# Side-chain replacements in a minibinder for a MarR family regulator

The starting design was a 93-residue minibinder whose three helices met a MarR family transcriptional regulator from Actinomycetota, mainly through the second and third. All structures and binding effects described here were computed, not measured.

Target: MSRPEPVTDDPLTPEELERWTAWKHASDVVLERVRREVRTATGLSNADFGVLSIVADADGAVRQGRLCEETGWTQSRASNHLSRMERRELVEREVVPGGVLIHLTDEGRTLLGRARPVHAAAVRRHLLDRLDDDAHVAIARLADALG

Starting design: GMSPRERIRQVAEESEELARRISEQLNRPGVSEERAERLQQIKEAAKDVAEDAYIFLTEHDDDSTEQEIEEYAEEYESDMRQVESELDEVESS

Here is the predicted structure of the unmutated complex.
């Protein structure tokens, strides 16, 4: 559900600016720490982890076009990244009627299986365990309001 | 000219700089919601390109022939140019 976008030209107050800056900083730091922990433990980049997750959640196979829809990647960027992952034996591509089907390999499945617990622990360590119940409720309400 | 490995390193560095520039724009007051969403997507793409190039240089290039490294460099450069083009479009609108 979308809302109107009434934007005032008034400058943010010092307090509003401080809150906005804190939000941006905290978000950037959390995301960077999580992707670093996954990378350190598994060698997977954030893009690698995203592709493996999408393919696994699609029961081990997904069309490249669907992958592009879910990631927001162009076909060219997807093709380049998937080629690099294929050379690392994490996925395999199959030409099928209507396009390209991306399959999760046994090695990709194994590496994702190692990565997911690390990711979950990192999310808890760097975000979830640092927030009290009121903060969790506030974030959930914000997410609902933004749609 | 630059070697393929130097080109990949340059991609990593330039893509990190793109992400920093985008973060600065996102911190400016008055950015519309639509523009902020677009900038955030481009920022994530820049960070992904930088990370992938960095990982290649530190963890994956030992077994590659010079021709294979050349192909990687071209692919990373193509990805970076796409990110630059997307940012240019937003900055021009």
């Amino acid at each position: 559900m979308s809302r109107p976008e009434p934007v005032t030209d008034d400058p943010l107050t010092p307090e509003e600016l401080e809150r906005w800056t804190a939000w941006k900083h905290a978000s950037d730091v959390v995301l960077e720490r999580v992707r670093r922990e996954v990378r350190t433990a598994t060698g997977l980049s954030n893009a690698d982890f995203g592709v493996l997750s999408i393919v696994a959640d699609a029961d081990g196979a997904v069309r490249q076009g669907r992958l592009c829809e879910e990631t927001g990647w162009t076909q060219s960027r997807a093709s380049n990244h998937l080629s690099r992952m294929e050379r690392r034996e994490l996925v395999e591509r199959e030409v099928v009627p209507g396009g390209v089907l991306i399959h999760l390999t046994d090695e990709g499945r194994t590496l994702l299986g190692r990565a997911r617990p690390v990711h979950a622990a990192a999310v808890r360590r760097h975000l979830l365990d640092r927030l009290d119940d009121d903060a969790h409720v506030a974030i959930a309400r914000l997410a609902d309001a933004l749609g | 000219g630059m070697s393929p490995r130097e080109r990949i390193r340059q991609v990593a560095e330039e893509s990190e700089e793109l992400a920093r520039r985008i973060s600065e724009q996102l911190n400016r007051p008055g950015v519309s919601e639509e523009r902020a969403e677009r900038l955030q997507q481009i920022k994530e793409a820049a960070k992904d390109v930088a990370e992938d190039a960095y990982i290649f240089l530190t963890e994956h290039d030992d077994d590659s022939t010079e021709q294979e490294i050349e192909e990687y460099a071209e692919e990373y450069e193509s990805d970076m140019r796409q990110v630059e083009s997307e940012l240019d479009e937003v900055e021009s609108s």

On helix 2, binder Lys43 paired with target Asp28, binder Asp48 with target Arg35 and Arg77, and binder Glu51 with target Arg39. On helix 3, binder Tyr72, Glu75, Tyr76 and Asp79 gathered around target Arg84.

Each step replaced binder residues in the reference, the best design up to that point.

## Step 1: Ala45→Arg + Asp48→Ala + Ser78→Lys

The interface after these replacements was predicted to be far less stable. No reliable pose emerged. Alanine could not keep binder Asp48's salt bridges or its hydrogen bond to target Asn46, and the new Arg45 put positive charge near target Arg77. Either may have hurt.

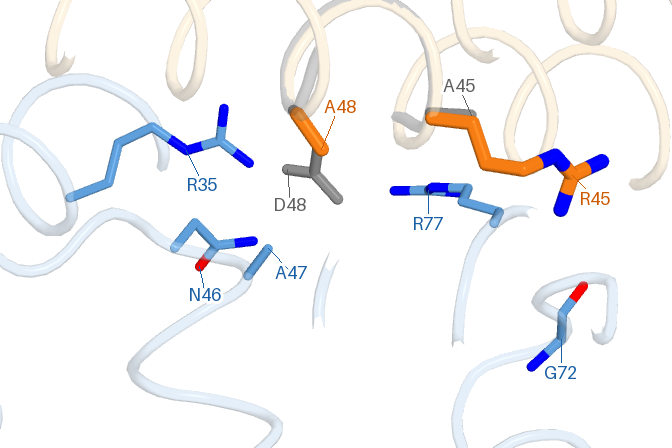
Asp48→Ala and Ala45→Arg, overlaid on the reference pose near target Arg35, Asn46 and Arg77, with old side chains gray, new ones orange and target residues blue. The close-ups each come from a single predicted structure, whose polar contacts are dashed; the text follows the consensus of the predictions, so the two can differ.

## Step 2: Lys43→Arg + Asp48→Gln + Glu75→Leu

As for this trio, the binder ended up binding much worse in prediction, without a credible placement. Arg43 preserved the binder's charge there, but Gln48 and Leu75 removed acids that had paired with target Arg35, Arg77, Arg84 and Arg87, the likelier cost.

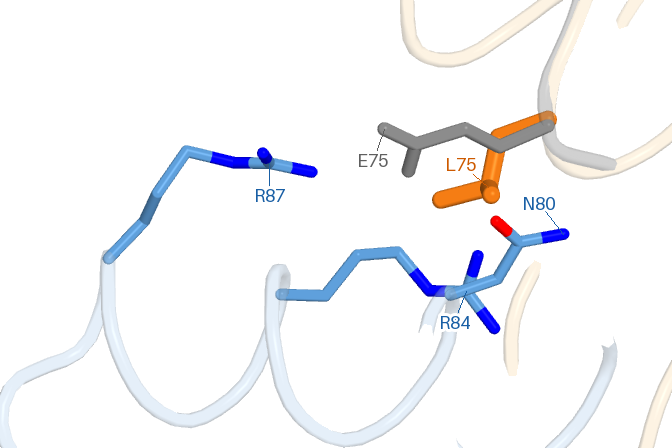
Glu75→Leu, overlaid on the reference pose beside target Asn80, Arg84 and Arg87.

## Step 3: Val31→Leu + Glu33→Ile + Gln82→Glu

Introducing these replacements gave a predicted improvement in binding, and the variant became the reference. On helix 3, binder Gln82 had simply rested against target Thr74; glutamate added hydrogen bonds to target Thr74 and Ser76, whose hydroxyls suit a carboxylate. Binder positions 31 and 33 made no lasting contact, while binder Leu26 gained packing on target Lys24. Glu82 offered the most direct explanation, though it was not tested alone.

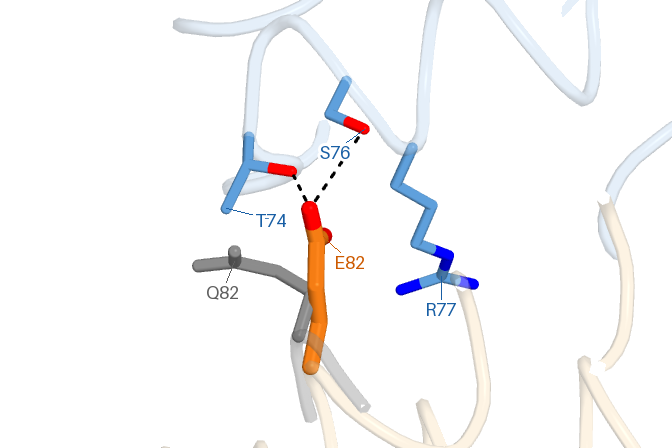
Gln82→Glu beside target Thr74, Ser76 and Arg77.

## Step 4: Ala45→Leu + Asp52→Leu + Asp79→Ala

The modelled interface after this set was much less stable, with no dependable pose. Binder Asp52 had hydrogen-bonded to target Ser45 and His81, and binder Asp79 had engaged target Asn80 and Arg84. Nonpolar side chains could supply none of those bonds.

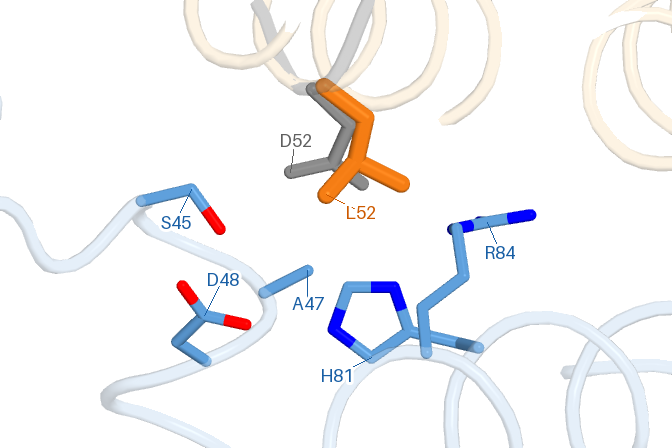
Asp52→Leu, overlaid on the reference pose near target Ser45, His81 and Arg84.

## Step 5: Lys43→His + Glu44→Met + Tyr76→Ser

With these replacements, the binder ended up with worse predicted binding. Binder His43 traded the salt bridge with target Asp28 for a hydrogen bond to target Lys24. Binder Met44 lay against target Leu31 instead of pairing with target Arg35, and binder Ser76 lost tyrosine's packing on target Arg84. The new contacts apparently did not compensate.

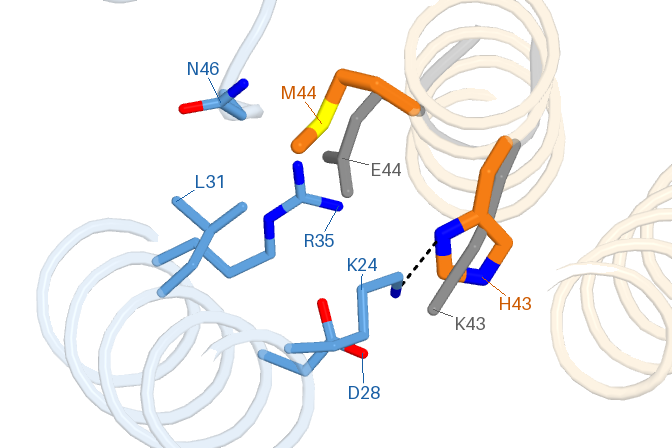
Glu44→Met and Lys43→His near target Lys24, Asp28, Leu31 and Arg35.

## Step 6: Ala45→Gly + Glu82→Ala

Introducing this pair brought a decline in computed binding. Binder Ala82 lost glutamate's hold on target Thr74 and Ser76, supporting a role for those hydrogen bonds. Binder position 45 still only grazed target Arg77, although glycine may also have loosened helix 2.

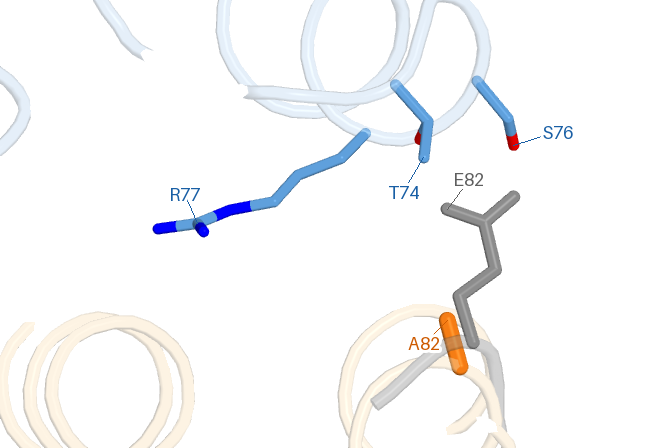
Glu82→Ala beside target Thr74 and Ser76.

## Step 7: Ser32→Thr + Val49→Phe

The interface after these replacements was predicted to be about as stable as before, so the reference stayed. Neither original residue had steadily touched the target. Binder Thr32, in a loop, now met target Asp9 and Asp10, and binder Phe49 leaned on target Arg77. More contact did not translate into a better prediction.

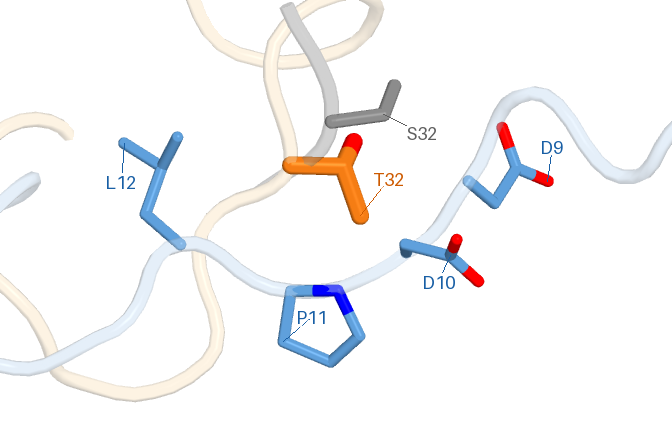
Ser32→Thr near target Asp9, Asp10, Pro11 and Leu12.

## Step 8: Asn27→Gly + Asp48→Glu

As for this pair, the binder ended up binding worse in the model. On helix 1, binder Gly27 gave up the hydrogen bond to target Lys24. Binder Glu48 kept target Arg77 but lost target Arg35 and Asn46, and binder Glu51 also lost its pairing with target Arg35. Position 48 therefore seemed sensitive to length as well as charge.

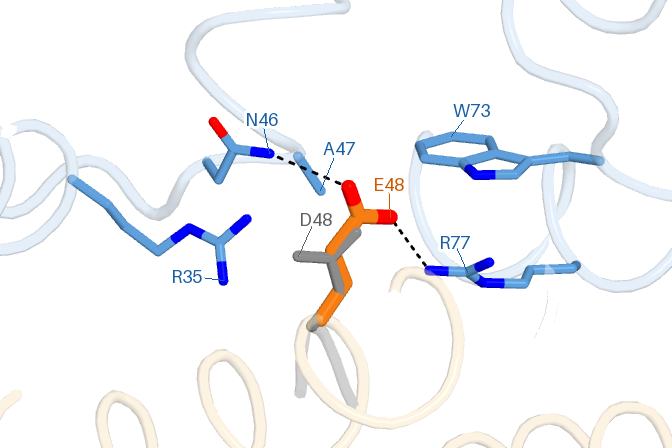
Asp48→Glu among target Arg35, Asn46, Ala47 and Arg77.

## Step 9: Ala36→Ser + Tyr72→Asp + Asp79→Asn

Introducing these replacements produced a steep drop in predicted binding. Binder Asp72 formed a salt bridge with target Arg87 but surrendered the ring's packing on target Arg84 and Arg87. Binder Asn79 kept the hydrogen bond to target Asn80 but lacked the charge to pair with target Arg84. With binder Ser36 making no steady contact, a weaker hold on that arginine was the plausible cause.

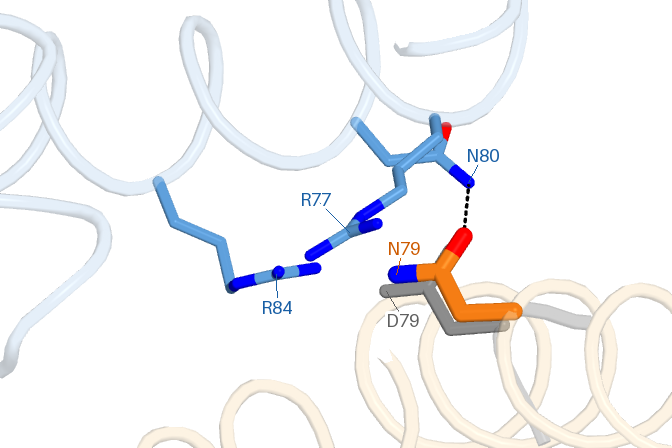
Asp79→Asn beside target Arg77, Asn80 and Arg84.

## Step 10: Glu75→Tyr + Tyr76→Trp

The computed interface after this pair was far less stable. Packing survived, with binder Tyr75 on target Asn80 and binder Trp76 on target Arg84. Binder Glu75's salt bridges to target Arg84 and Arg87 did not, and a new pairing of binder Glu68 with target Arg87 seemingly could not substitute.

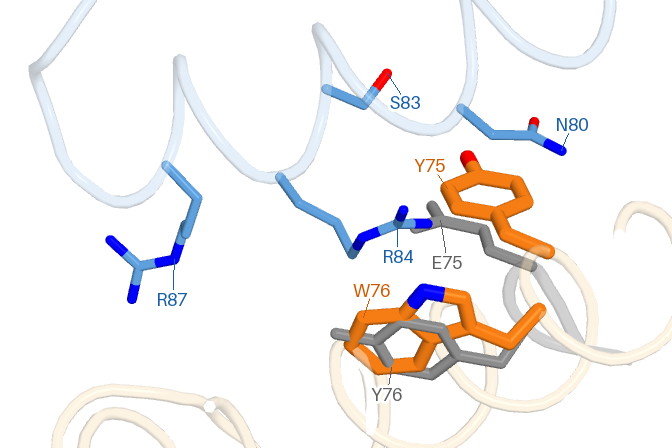
Glu75→Tyr and Tyr76→Trp near target Asn80, Arg84 and Arg87.

## Step 11: Gln40→Met + Lys43→Ala + Tyr76→Arg

With this trio, the binder ended up far worse in predicted binding, and its position was uncertain. Binder Gln40 had only brushed target Lys24. More probably, the damage came from removing binder Lys43's pairing with target Asp28, or from setting a positive binder Arg76 against target Arg84.

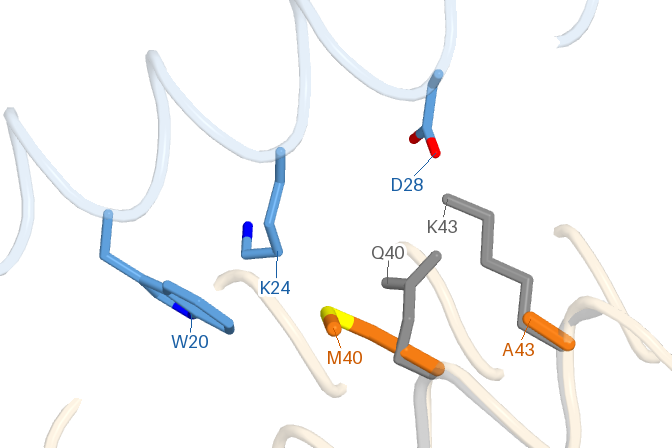
Gln40→Met and Lys43→Ala, overlaid on the reference pose near target Trp20, Lys24 and Asp28.

## Step 12: Ile22→Ala + Tyr54→Asp

Introducing this pair improved predicted binding, and both replacements entered the reference. On helix 2, binder Tyr54 had lacked a steady partner, whereas aspartate formed a salt bridge with target Arg39. Binder Glu51 released that arginine but still paired with target Arg35. Spreading acids across the arginines may have helped, although binder Ala22, away from the interface, could have acted indirectly.

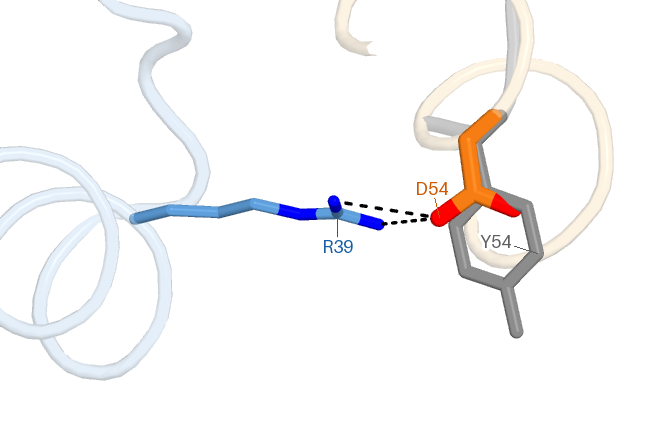
Tyr54→Asp beside target Arg39.

## Step 13: Glu51→Gln + Glu82→Gln

The interface after these replacements was expected to be much less stable. Binder Gln51 kept its contacts with target Ser45 and the backbone of target Asn46 but lost the salt bridge to target Arg35. Binder Gln82 still touched target Thr74, without the hydrogen bonds. Since the shapes hardly changed, the result pointed to the missing charges.

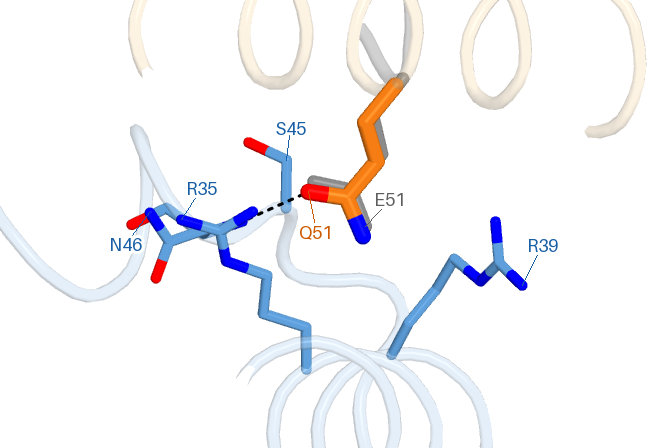
Glu51→Gln among target Arg35, Arg39, Ser45 and Asn46.

## Step 14: Ser32→Thr + Arg35→Lys + Ala36→Ser

As for this set, the binder was predicted to bind about as well as before, leaving the reference unchanged. These binder positions around the start of helix 2 had no steady contacts, and afterward binder Ser36 merely skimmed target Trp20.

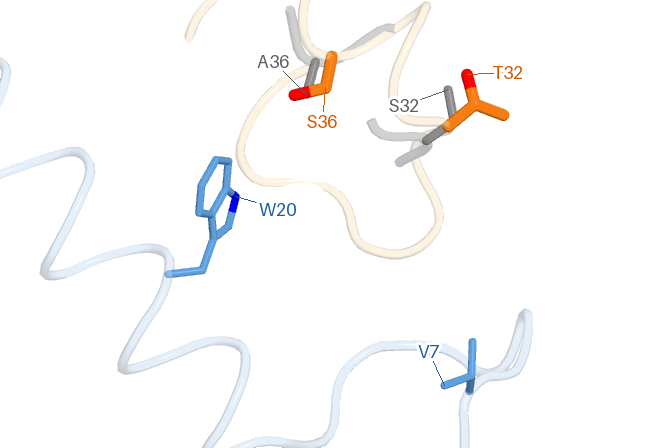
Ser32→Thr and Ala36→Ser near target Val7 and Trp20.

## Step 15: Lys43→Tyr + Tyr76→Gln

Introducing this pair caused a large decline in modelled binding. Binder Tyr43 lost lysine's link to target Asp28, and binder Gln76 scarcely reached target Arg84, where the ring had packed. Binder Glu44 also let go of target Arg35. A new salt bridge between binder Asp52 and target Arg84 apparently could not offset these losses.

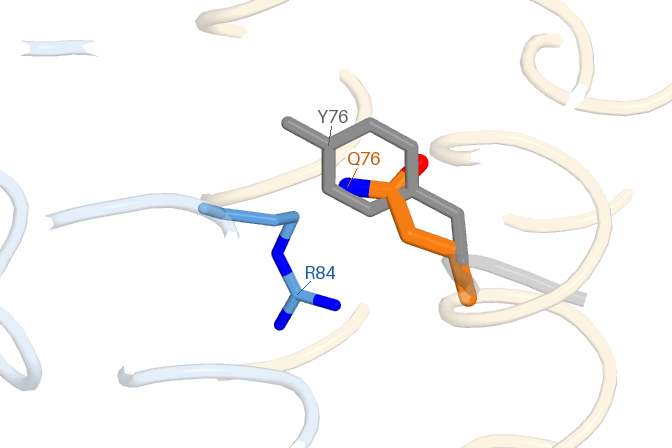
Tyr76→Gln beside target Arg84.

## Step 16: Glu44→Ala + Glu51→Ala + Asp52→Thr

The interface after these replacements was predicted to be far less stable, and no trustworthy pose remained. Binder Glu44 and Glu51 had both paired with target Arg35, while binder Asp52 had bonded to target Ser45 and His81. Stripping helix 2 of these acids probably undermined its match to the basic surface.

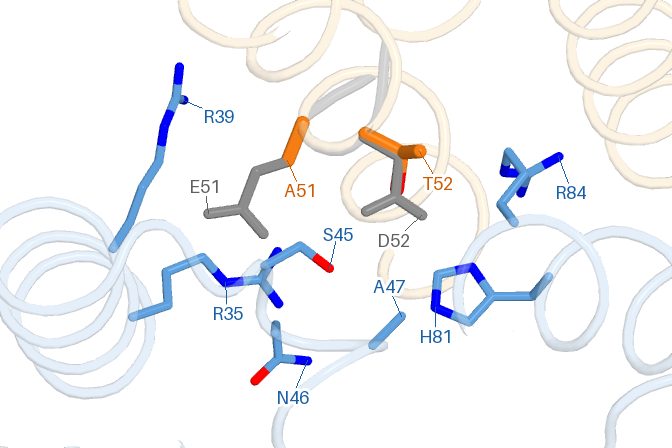
Asp52→Thr and Glu51→Ala, overlaid on the reference pose near target Arg35, Arg39, Ser45 and His81.

## Step 17: Glu75→Arg + Glu82→Ser + Glu86→Arg

With this trio, the binder ended up binding far worse in prediction and could not be placed reliably. Binder Arg75 reversed a charge facing target Arg84 and Arg87, presumably turning attraction into repulsion. The binder also lost Glu82, which had bonded to target Thr74 and Ser76, and the peripheral Glu86.

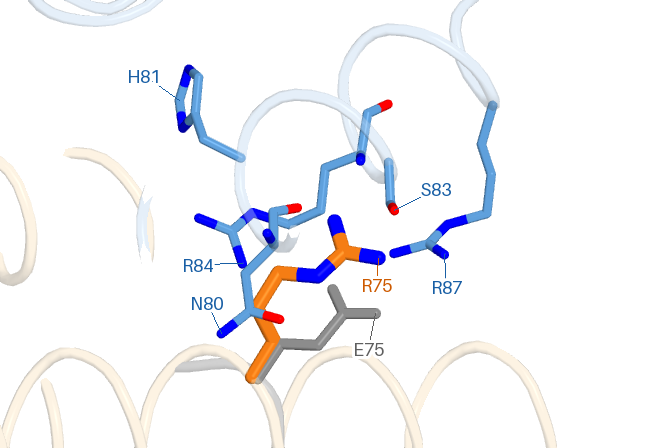
Glu75→Arg, overlaid on the reference pose near target Asn80, Arg84 and Arg87.

## Step 18: Ile33→Met + Ala45→Phe + Asp52→Thr

Introducing these replacements gave no real shift in predicted binding, and the reference stood. Binder Thr52 lost the hydrogen bonds to target Ser45 and His81, binder Phe45 gained packing on target Arg77, and binder Met33 stayed clear. Either gain and loss cancelled, or binder Asp52, close to the like-charged target Asp48, had contributed little overall. This suggested that the lost glutamates mattered more in step 16.

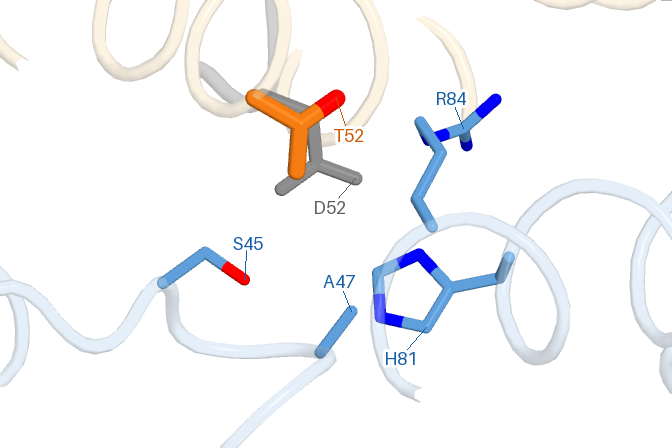
Asp52→Thr near target Ser45, His81 and Arg84.

## Step 19: Asp48→Glu + Asp52→Ile

The modelled interface after this pair was much less stable. The pose shifted, and binder Glu48 abandoned target Arg35 and Arg77 for target Ser45, Ala47 and His81, unfavorably near target Asp48. Binder Ile52 lost aspartate's hydrogen bonds and packed on target Arg84, which binder Tyr72 no longer did. As in step 8, the longer acid failed to reproduce aspartate's network.

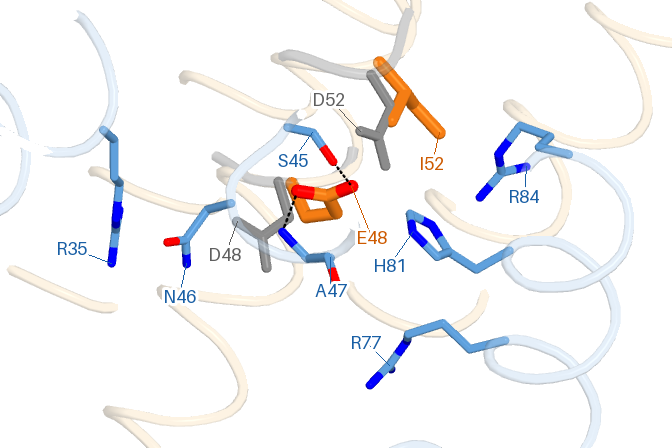
Asp48→Glu and Asp52→Ile among target Arg35, Ser45, Arg77, His81 and Arg84.

## The final design and what the target favored

The best design came from step 12 and carried Ile22→Ala + Val31→Leu + Glu33→Ile + Tyr54→Asp + Gln82→Glu. It was predicted to bind better than the start, with a confidently modelled interface.

Final design: GMSPRERIRQVAEESEELARRASEQLNRPGLSIERAERLQQIKEAAKDVAEDADIFLTEHDDDSTEQEIEEYAEEYESDMREVESELDEVESS

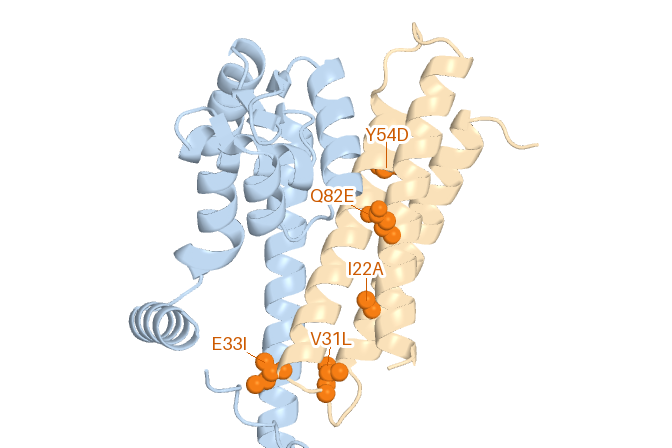
The final complex, with the target pale blue, the binder pale orange and side chains that differ from the start as orange spheres.

Because replacements came in groups, individual contributions remained inferences. On helix 2, the predictions favored acids facing the target's arginines: binder Asp48 between target Arg35 and Arg77, binder Glu44 and Glu51 at target Arg35, and binder Asp54 at target Arg39. Binder Lys43 supplied the opposite charge for target Asp28.

On helix 3, they favored binder Glu75 and Asp79 for pairing with target Arg84, the former also reaching target Arg87, with binder Tyr72 and Tyr76 packing alongside. Binder Glu82 suited the hydroxyls of target Thr74 and Ser76.

Binder positions 32, 35 and 36 appeared tolerant of conservative changes, and position 52 accepted threonine in one combination, but extra packing on target Arg77 brought no net predicted gain. The predictions argued against neutralizing the arginine-facing acids, lengthening binder Asp48, giving up binder Lys43 or the helix 3 tyrosines, and pointing positive side chains at the target's arginines.